Recognition of a helical surface on Blr7684 by a nanobody

The starting design is a nanobody (VHH) of 113 residues, modelled against a largely helical surface of the Blr7684 protein from Bradyrhizobium. Every structure and change in binding described here is computed, not measured.

Target sequence: MSSVLRFQRPRKLKSGTSPSDQRLPDVLANVAALLSQVEALKIKTADDARQAIFLLELANTCIRLIVGQTNLDEEVRKALLAHSAMIDMRLGAARRDASILKS

Starting design: EVQLVESGGGVVQPGGSLRLSCVASRIPFILTSMAWYRQTPGNQRDWLATIGIGGSPNYADSVKGRFTVSRDNAKNTVYLQMNSLRPEDTALYYCRDESLGYWGQGTLVTVSS

A model of the two together, with the target as the first chain:
């Protein structure tokens, strides 16, 4: 059955020739939107938990792409890695919910 | 270096209003939950308000209805609007990055007649 209701897809960035610092604000805004959707999600069912997992995994993927850039400010890189670690903890919790809760 | 810089403190009469600002630098601000605290000479910092990544606020009971927290992600800034100020609101006010644990230096608010 359908379970896609409150998911908002991240905006597709216009194709560029370089993943430069100029694109960092757009990618961060997409990550913030994903995390905000997780904050708004009240996990009551296994389907809710799976949606949270999807959003969190996507946010983590975006963060890893940013962190891989060579011209990133080191304090910002460290902060992004810390956020990724927090997302990993939230993924663990959501995966436990998905295994315990009913659909 | 990461910096959180509070401003907007000052002297105000009871019943007055102030708006505090906290500008963040060298953090991914839009991903960061932000909070306000205050500290009196008794040395305990008291939590006042938190604003989440999506802009959802939470307040301590002592300030509900009088204080409003908000954020402007384009300016990397969190605000505390303080209304109906009382002498017991006299304190150093700090912003805090609740996600990463950084503190600002504080801005002094004095409420006196």
């Amino acid at each position: 059955m359908s379970s896609v209701l409150r998911f908002q897809r991240p905006r597709k960035l216009k194709s560029g020739t370089s993943p430069s610092d100029q694109r960092l604000p757009d990618v961060l805004a997409n990550v913030a939107a994903l995390l905000s959707q997780v904050e708004a999600l009240k996990i009551k069912t296994a389907d809710d938990a799976r949606q949270a997992i999807f959003l969190l995994e996507l946010a983590n993927t975006c963060i890893r792409l940013i962190v891989g850039q060579t011209n990133l400010d080191e304090e910002v890189r460290k902060a992004l890695l810390a956020h990724s670690a927090m997302i990993d903890m939230r993924l663990g919790a959501a995966r436990r919910d998905a295994s315990i809760l009913k659909s | 270096e990461v910096q959180l810089v509070e401003s907007g403190g000052g002297v105000v009469q009871p019943g007055g209003s102030l708006r505090l600002s906290c500008v963040a630098s060298r953090i991914p601000f839009i991903l960061t939950s932000m909070a306000w605290y205050r500290q009196t000479p008794g040395n305990q910092r008291d939590w006042l308000a938190t604003i989440g990544i999506g802009g959802s606020p939470n307040y301590a009971d002592s300030v509900k209805g009088r204080f409003t927290v908000s954020r402007d992600n384009a300016k990397n800034t969190v605000y505390l609007q303080m209304n109906s100020l009382r002498p017991e609101d006299t304190a150093l006010y700090y912003c805090r990055d609740e996600s990463l644990g950084y503190w600002g230096q504080g801005t002094l608010v004095t409420v006196s007649s």

Residues are numbered sequentially along each chain, not by an antibody scheme. The binder's first binding loop, CDR1, makes most of the contacts. Its Arg26 forms a salt bridge with target Asp73 and lies against target Glu75, while Pro28 rests on target Ala79 and Leu80. Binder Ile30 covers target Leu28, Ala29 and Ala32, and binder Leu31 sits among target Leu28, Val31, Ala32 and His83. From CDR2, Ile53 meets target Ala32 and Leu35; from CDR3, Leu100 meets target Ala79. Framework Glu1 lies near the like charge of target Glu75. Each variant is made from the best design so far, called the parent.

1. The isoleucine 53 to leucine variant shows no predicted gain or loss. This CDR2 side chain keeps its contact with target Leu35 and gives up target Ala32, suggesting some tolerance for where the hydrocarbon branches. The parent stays.

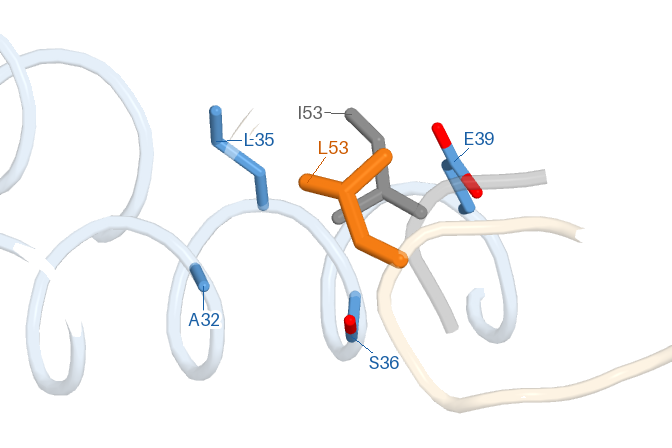
Isoleucine 53 (gray) to leucine (orange), with target Ala32, Leu35, Ser36 and Glu39 in blue. Each close-up shows one of several predicted models, with close polar atoms joined by dashes; the discussion ignores those that don't recur across predictions.

2. With leucine 100 to tyrosine, the binder is predicted to grip the target worse. Leucine rests on target Ala79, whereas the variant has no reliable pose. A bulky ring may fit this CDR3 site poorly, and leucine is retained.

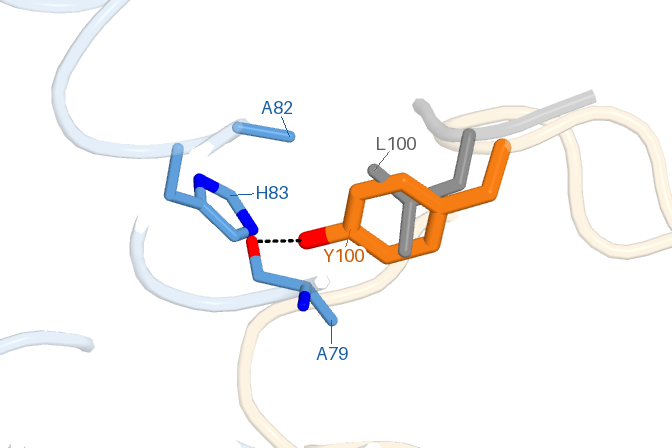
Leucine 100 to tyrosine, with target Ala79, Ala82 and His83.

3. Next to the parent, the glycine 52 to serine variant is predicted to bind better. Both residues only graze target Glu39, so the contacts do not explain the gain, though serine may make CDR2 less flexible. This becomes the parent.

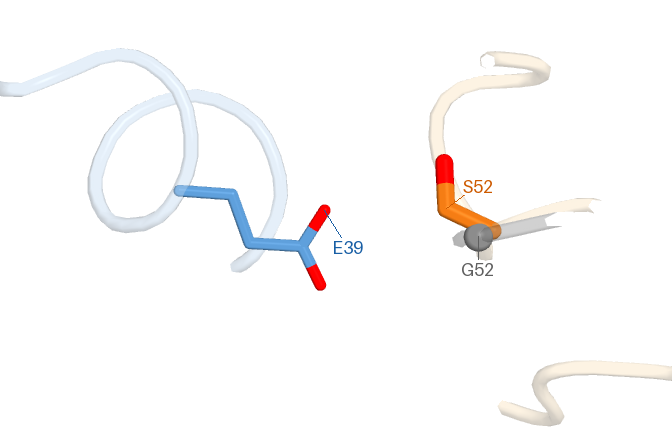
Glycine 52 to serine, with target Glu39.

4. The leucine 31 to phenylalanine variant is dropped: its predicted binding is far worse. Leucine nestles among target Leu28, Val31, Ala32 and His83, and with phenylalanine the binder cannot be placed with confidence. The space probably cannot accept a rigid ring.

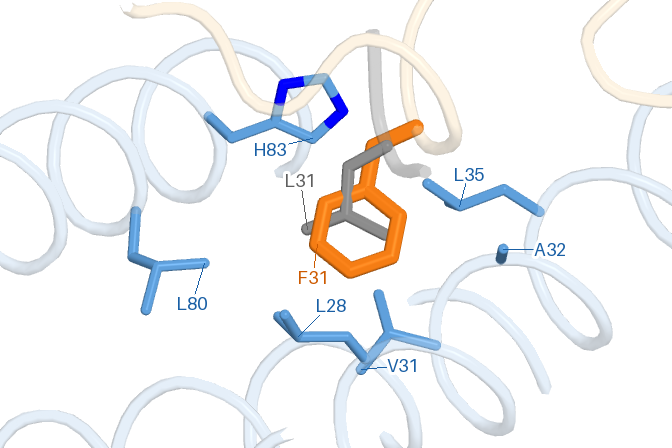
Leucine 31 to phenylalanine, with target Leu28, Val31, Ala32 and His83.

5. With serine 33 to threonine and glycine 54 to alanine, the binder is expected to grip better. Position 33 in CDR1 has no lasting target contact before or after. In CDR2, glycine brushes target Ser36, and alanine brushes target Glu39 as well. Neither mutation can be credited separately, and both are carried forward.

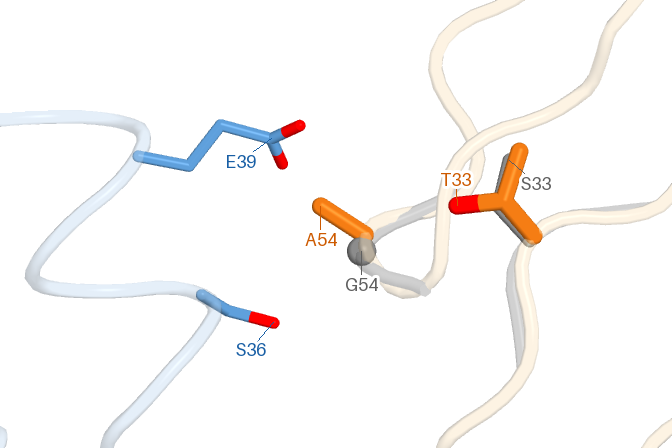
Glycine 54 to alanine and serine 33 to threonine, with target Ser36 and Glu39.

6. Compared with the parent, the proline 28 to threonine variant is predicted to bind worse. Proline in this parent touches target Leu28, Ala79 and Leu80; threonine keeps the latter two. Binder Ile27 gains packing against target Leu28 and Val76, but binder Arg26 trades its salt bridge and packing for a hydrogen bond to the backbone of target Glu75. Framework Val2 also leaves that glutamate. Proline, which may hold CDR1 in shape, stays.

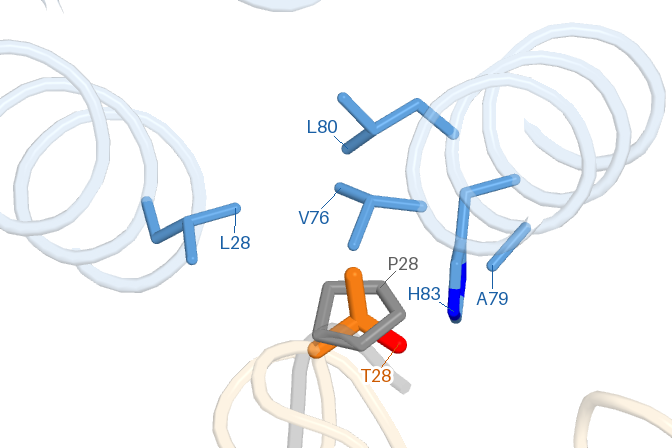
Proline 28 to threonine, with target Leu28, Val76, Ala79 and Leu80.

7. The variant combining arginine 26 to lysine with tyrosine 102 to tryptophan is dropped, as its computed binding is worse. Lysine preserves the salt bridge to target Asp73 but no longer lies against target Glu75. In CDR3, tryptophan loses tyrosine's light touch on the same glutamate. Either mutation could be responsible.

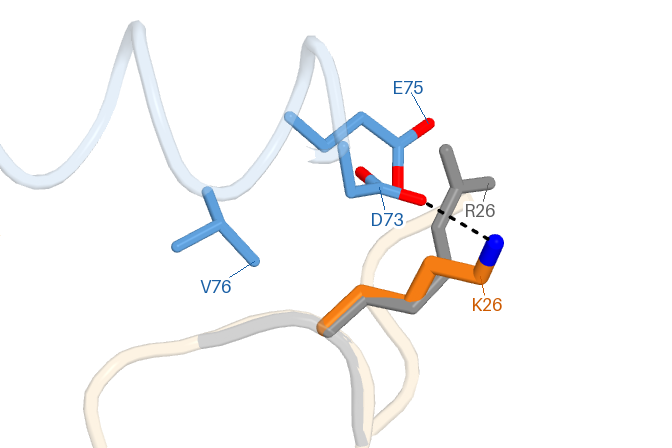
Arginine 26 to lysine, with target Asp73, Glu75 and Val76.

8. With arginine 26 to glutamine, the predicted grip is far worse. No dependable pose emerges. A neutral amide cannot form the salt bridge to target Asp73, which suggests that this acidic patch needs a positive partner. Arginine is retained.

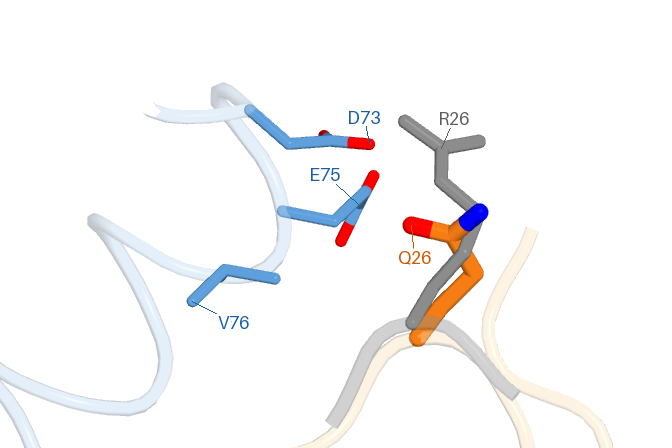
Arginine 26 to glutamine, with target Asp73, Glu75 and Val76.

9. Next to the parent, the leucine 31 to tyrosine variant is predicted to bind far worse. The binder adopts a different pose, in which tyrosine has no stable contact with the target. As with phenylalanine, a ring seems unable to take leucine's place, and the parent stands.

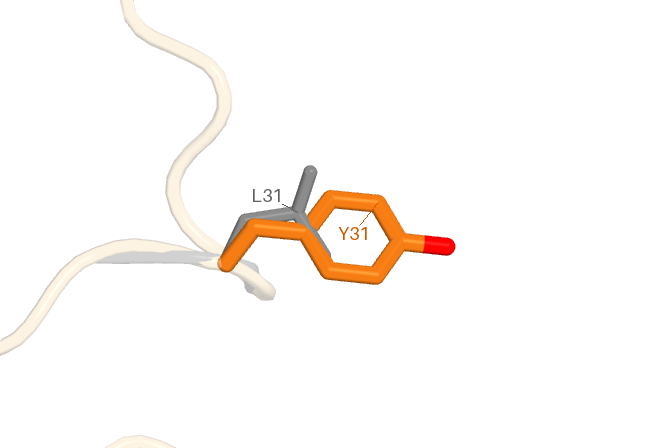
Leucine 31 to tyrosine, with the parent laid onto the new pose and no target residue near enough to draw.

10. The isoleucine 27 to asparagine variant is set aside for weaker predicted binding. Isoleucine only skims target Val76, and asparagine makes no steady contact. New contacts form elsewhere, with target Glu39, Glu75 and Ala82, but binder Arg26 loses its salt bridge and binder Val2 its packing. Isoleucine may therefore act indirectly, by supporting CDR1.

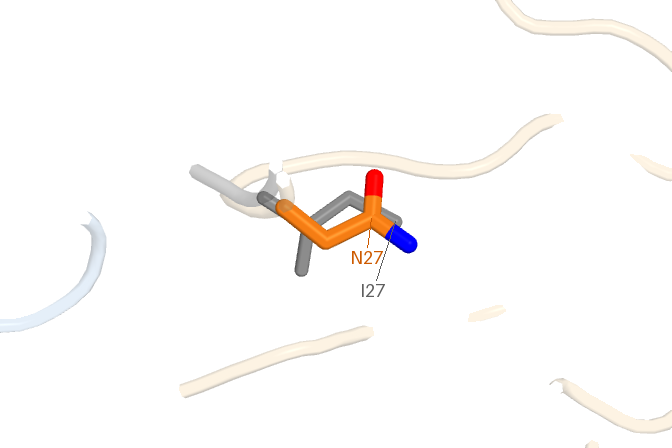
Isoleucine 27 to asparagine, with no target residue near enough to draw.

11. With threonine 32 to aspartate, the binder is predicted to grip better. A marginal CDR1 contact with target His83 becomes a hydrogen bond, and binder Ile53 gains packing against target Ala32. A carboxylate readily accepts a hydrogen bond from histidine, a plausible source of the gain. This becomes the parent.

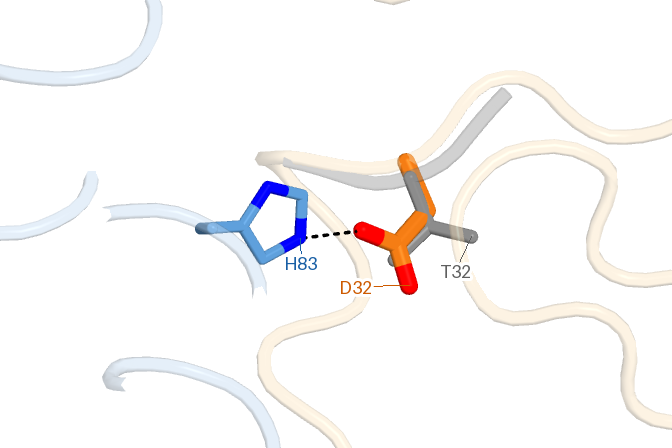
Threonine 32 to aspartate, with target His83.

12. Beside the new parent, the aspartate 32 to serine variant is expected to bind about equally well. Serine also hydrogen-bonds to target His83, so the bond may matter more than the charge. New contacts could be compensating too, since binder Ser52 bonds to target Glu39 and binder Leu100 reaches target His83. Aspartate stays.

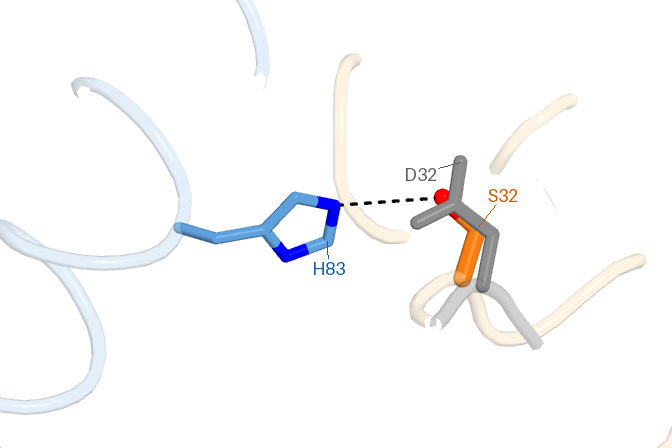
Aspartate 32 to serine, with target His83.

13. The variant pairing proline 28 to threonine with isoleucine 53 to leucine is dropped for worse predicted binding. Threonine holds target Leu80 but loses target Leu28 and Ala79, while leucine adds target Ser36. Despite other gains in CDR2, binder Arg26 loses its salt bridge and packing, and binder Ile30 leaves target Ala29. The pattern recalls variant 6, although this pair alone cannot assign the blame.

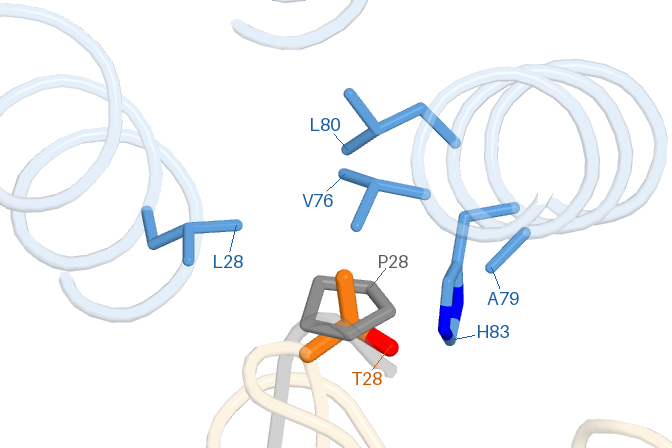
Proline 28 to threonine, with target Leu28, Ala79, Leu80 and His83.

14. With aspartate 32 to serine and tyrosine 102 to aspartate, the modelled grip is worse. The hydrogen bond to target His83 survives, but binder positions 102 and 2 lose touch with target Glu75, and binder Ile53 leaves target Ala32. Serine alone is neutral in variant 12, which points to Asp102, perhaps because it adds negative charge near an acidic surface. Neither mutation is kept.

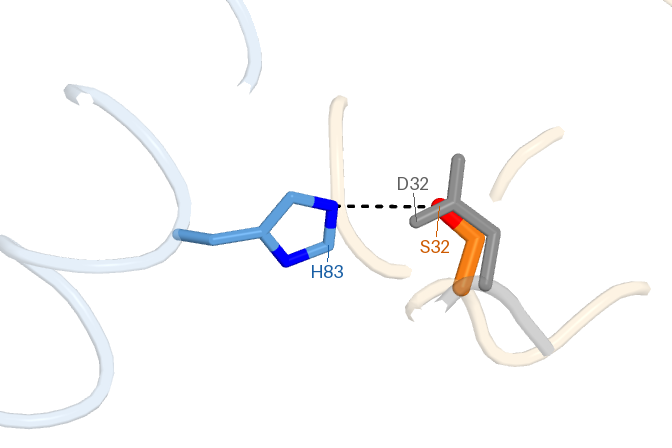
Aspartate 32 to serine, shown with target His83.

15. Against the present parent, proline 28 to threonine on its own is predicted to bind worse. Threonine retains only target Ala79, and binder Arg26 again exchanges its salt bridge and packing for a backbone hydrogen bond. That bridge disappears in every Thr28 variant, supporting the idea that proline positions the loop. The parent is unchanged.

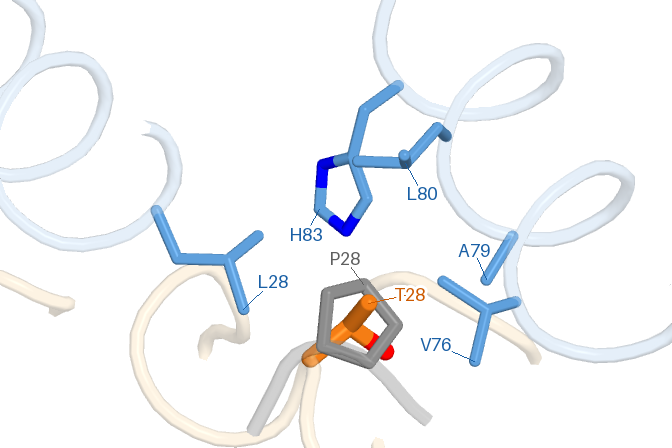
Proline 28 to threonine, with target Leu28, Val76, Ala79, Leu80 and His83.

16. The serine 99 to leucine variant is discarded, with far worse computed binding. In CDR3, serine lightly touches target His83 and Met86, whereas leucine presses against target Ala79, Ala82 and His83. Although other contacts also form, binder Asp32 loses its bond to target His83, binder Arg26 leaves target Glu75, and binder Pro28 leaves target Leu80. The added bulk seems to displace CDR1.

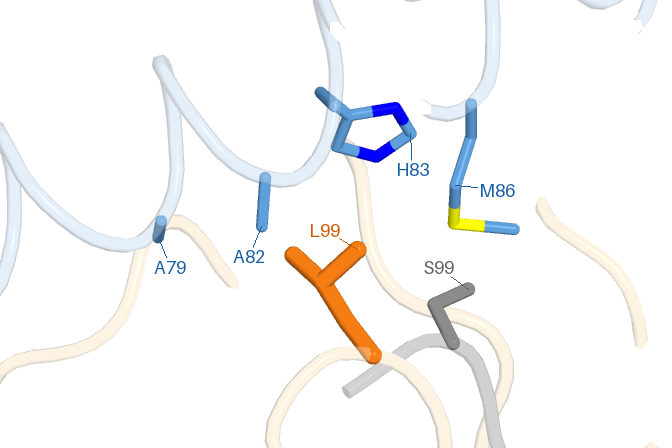
Serine 99 to leucine, with target Ala79, Ala82, His83 and Met86.

17. With leucine 100 to valine, the binder is predicted to grip far worse. The shorter side chain scarcely reaches target Ala79, and binder Ile53 loses target Ala32. Taken with the tyrosine variant, this suggests a need for both the reach and the shape of leucine, which stays.

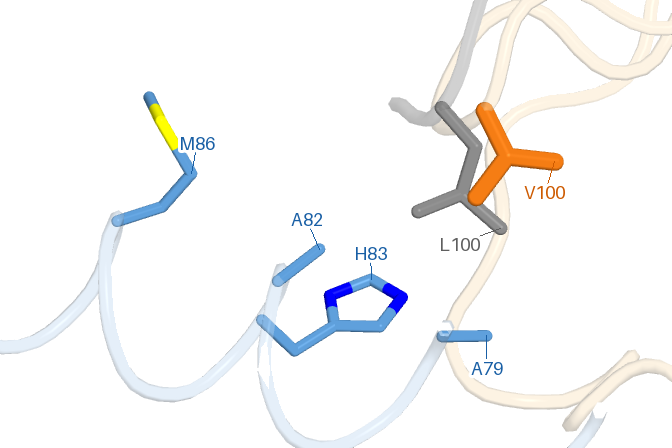
Leucine 100 to valine, with target Ala79, Ala82, His83 and Met86.

The best design is variant 11, which carries threonine 32 to aspartate, serine 33 to threonine, glycine 52 to serine and glycine 54 to alanine. It is predicted to bind far better than the starting design, and its interface is modelled with confidence.

Final design: EVQLVESGGGVVQPGGSLRLSCVASRIPFILDTMAWYRQTPGNQRDWLATISIAGSPNYADSVKGRFTVSRDNAKNTVYLQMNSLRPEDTALYYCRDESLGYWGQGTLVTVSS

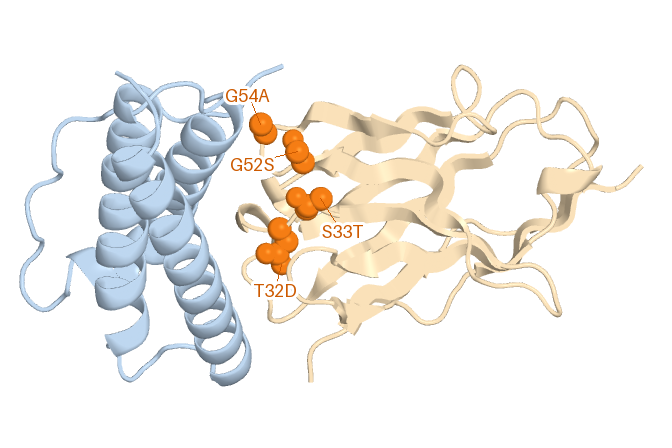
The final complex, with the target pale blue, the binder pale orange and the side chains that differ from the start as orange spheres.

The predictions favor a binder that reads this surface chiefly through CDR1. Arg26 supplies a positive charge for target Asp73 and joins framework Val2 against target Glu75. Binder Pro28, Ile30 and Leu31 cover the nonpolar faces of the helices, with Ile27 apparently supporting the loop. At binder position 32, a short polar side chain that hydrogen-bonds to target His83 is preferred, whether aspartate or serine. Around this core, the predictions favor isoleucine or leucine at 53, leucine at 100, serine at 52, and Thr33 together with Ala54.

They disfavor aromatic rings at binder positions 31 and 100, shortening at 100, loss of the charge at 26, asparagine at 27, threonine at 28, bulk at 99 and, probably, an acid at 102. New contacts do not improve predicted binding in any variant where they come at the cost of Arg26's hold on the acidic patch.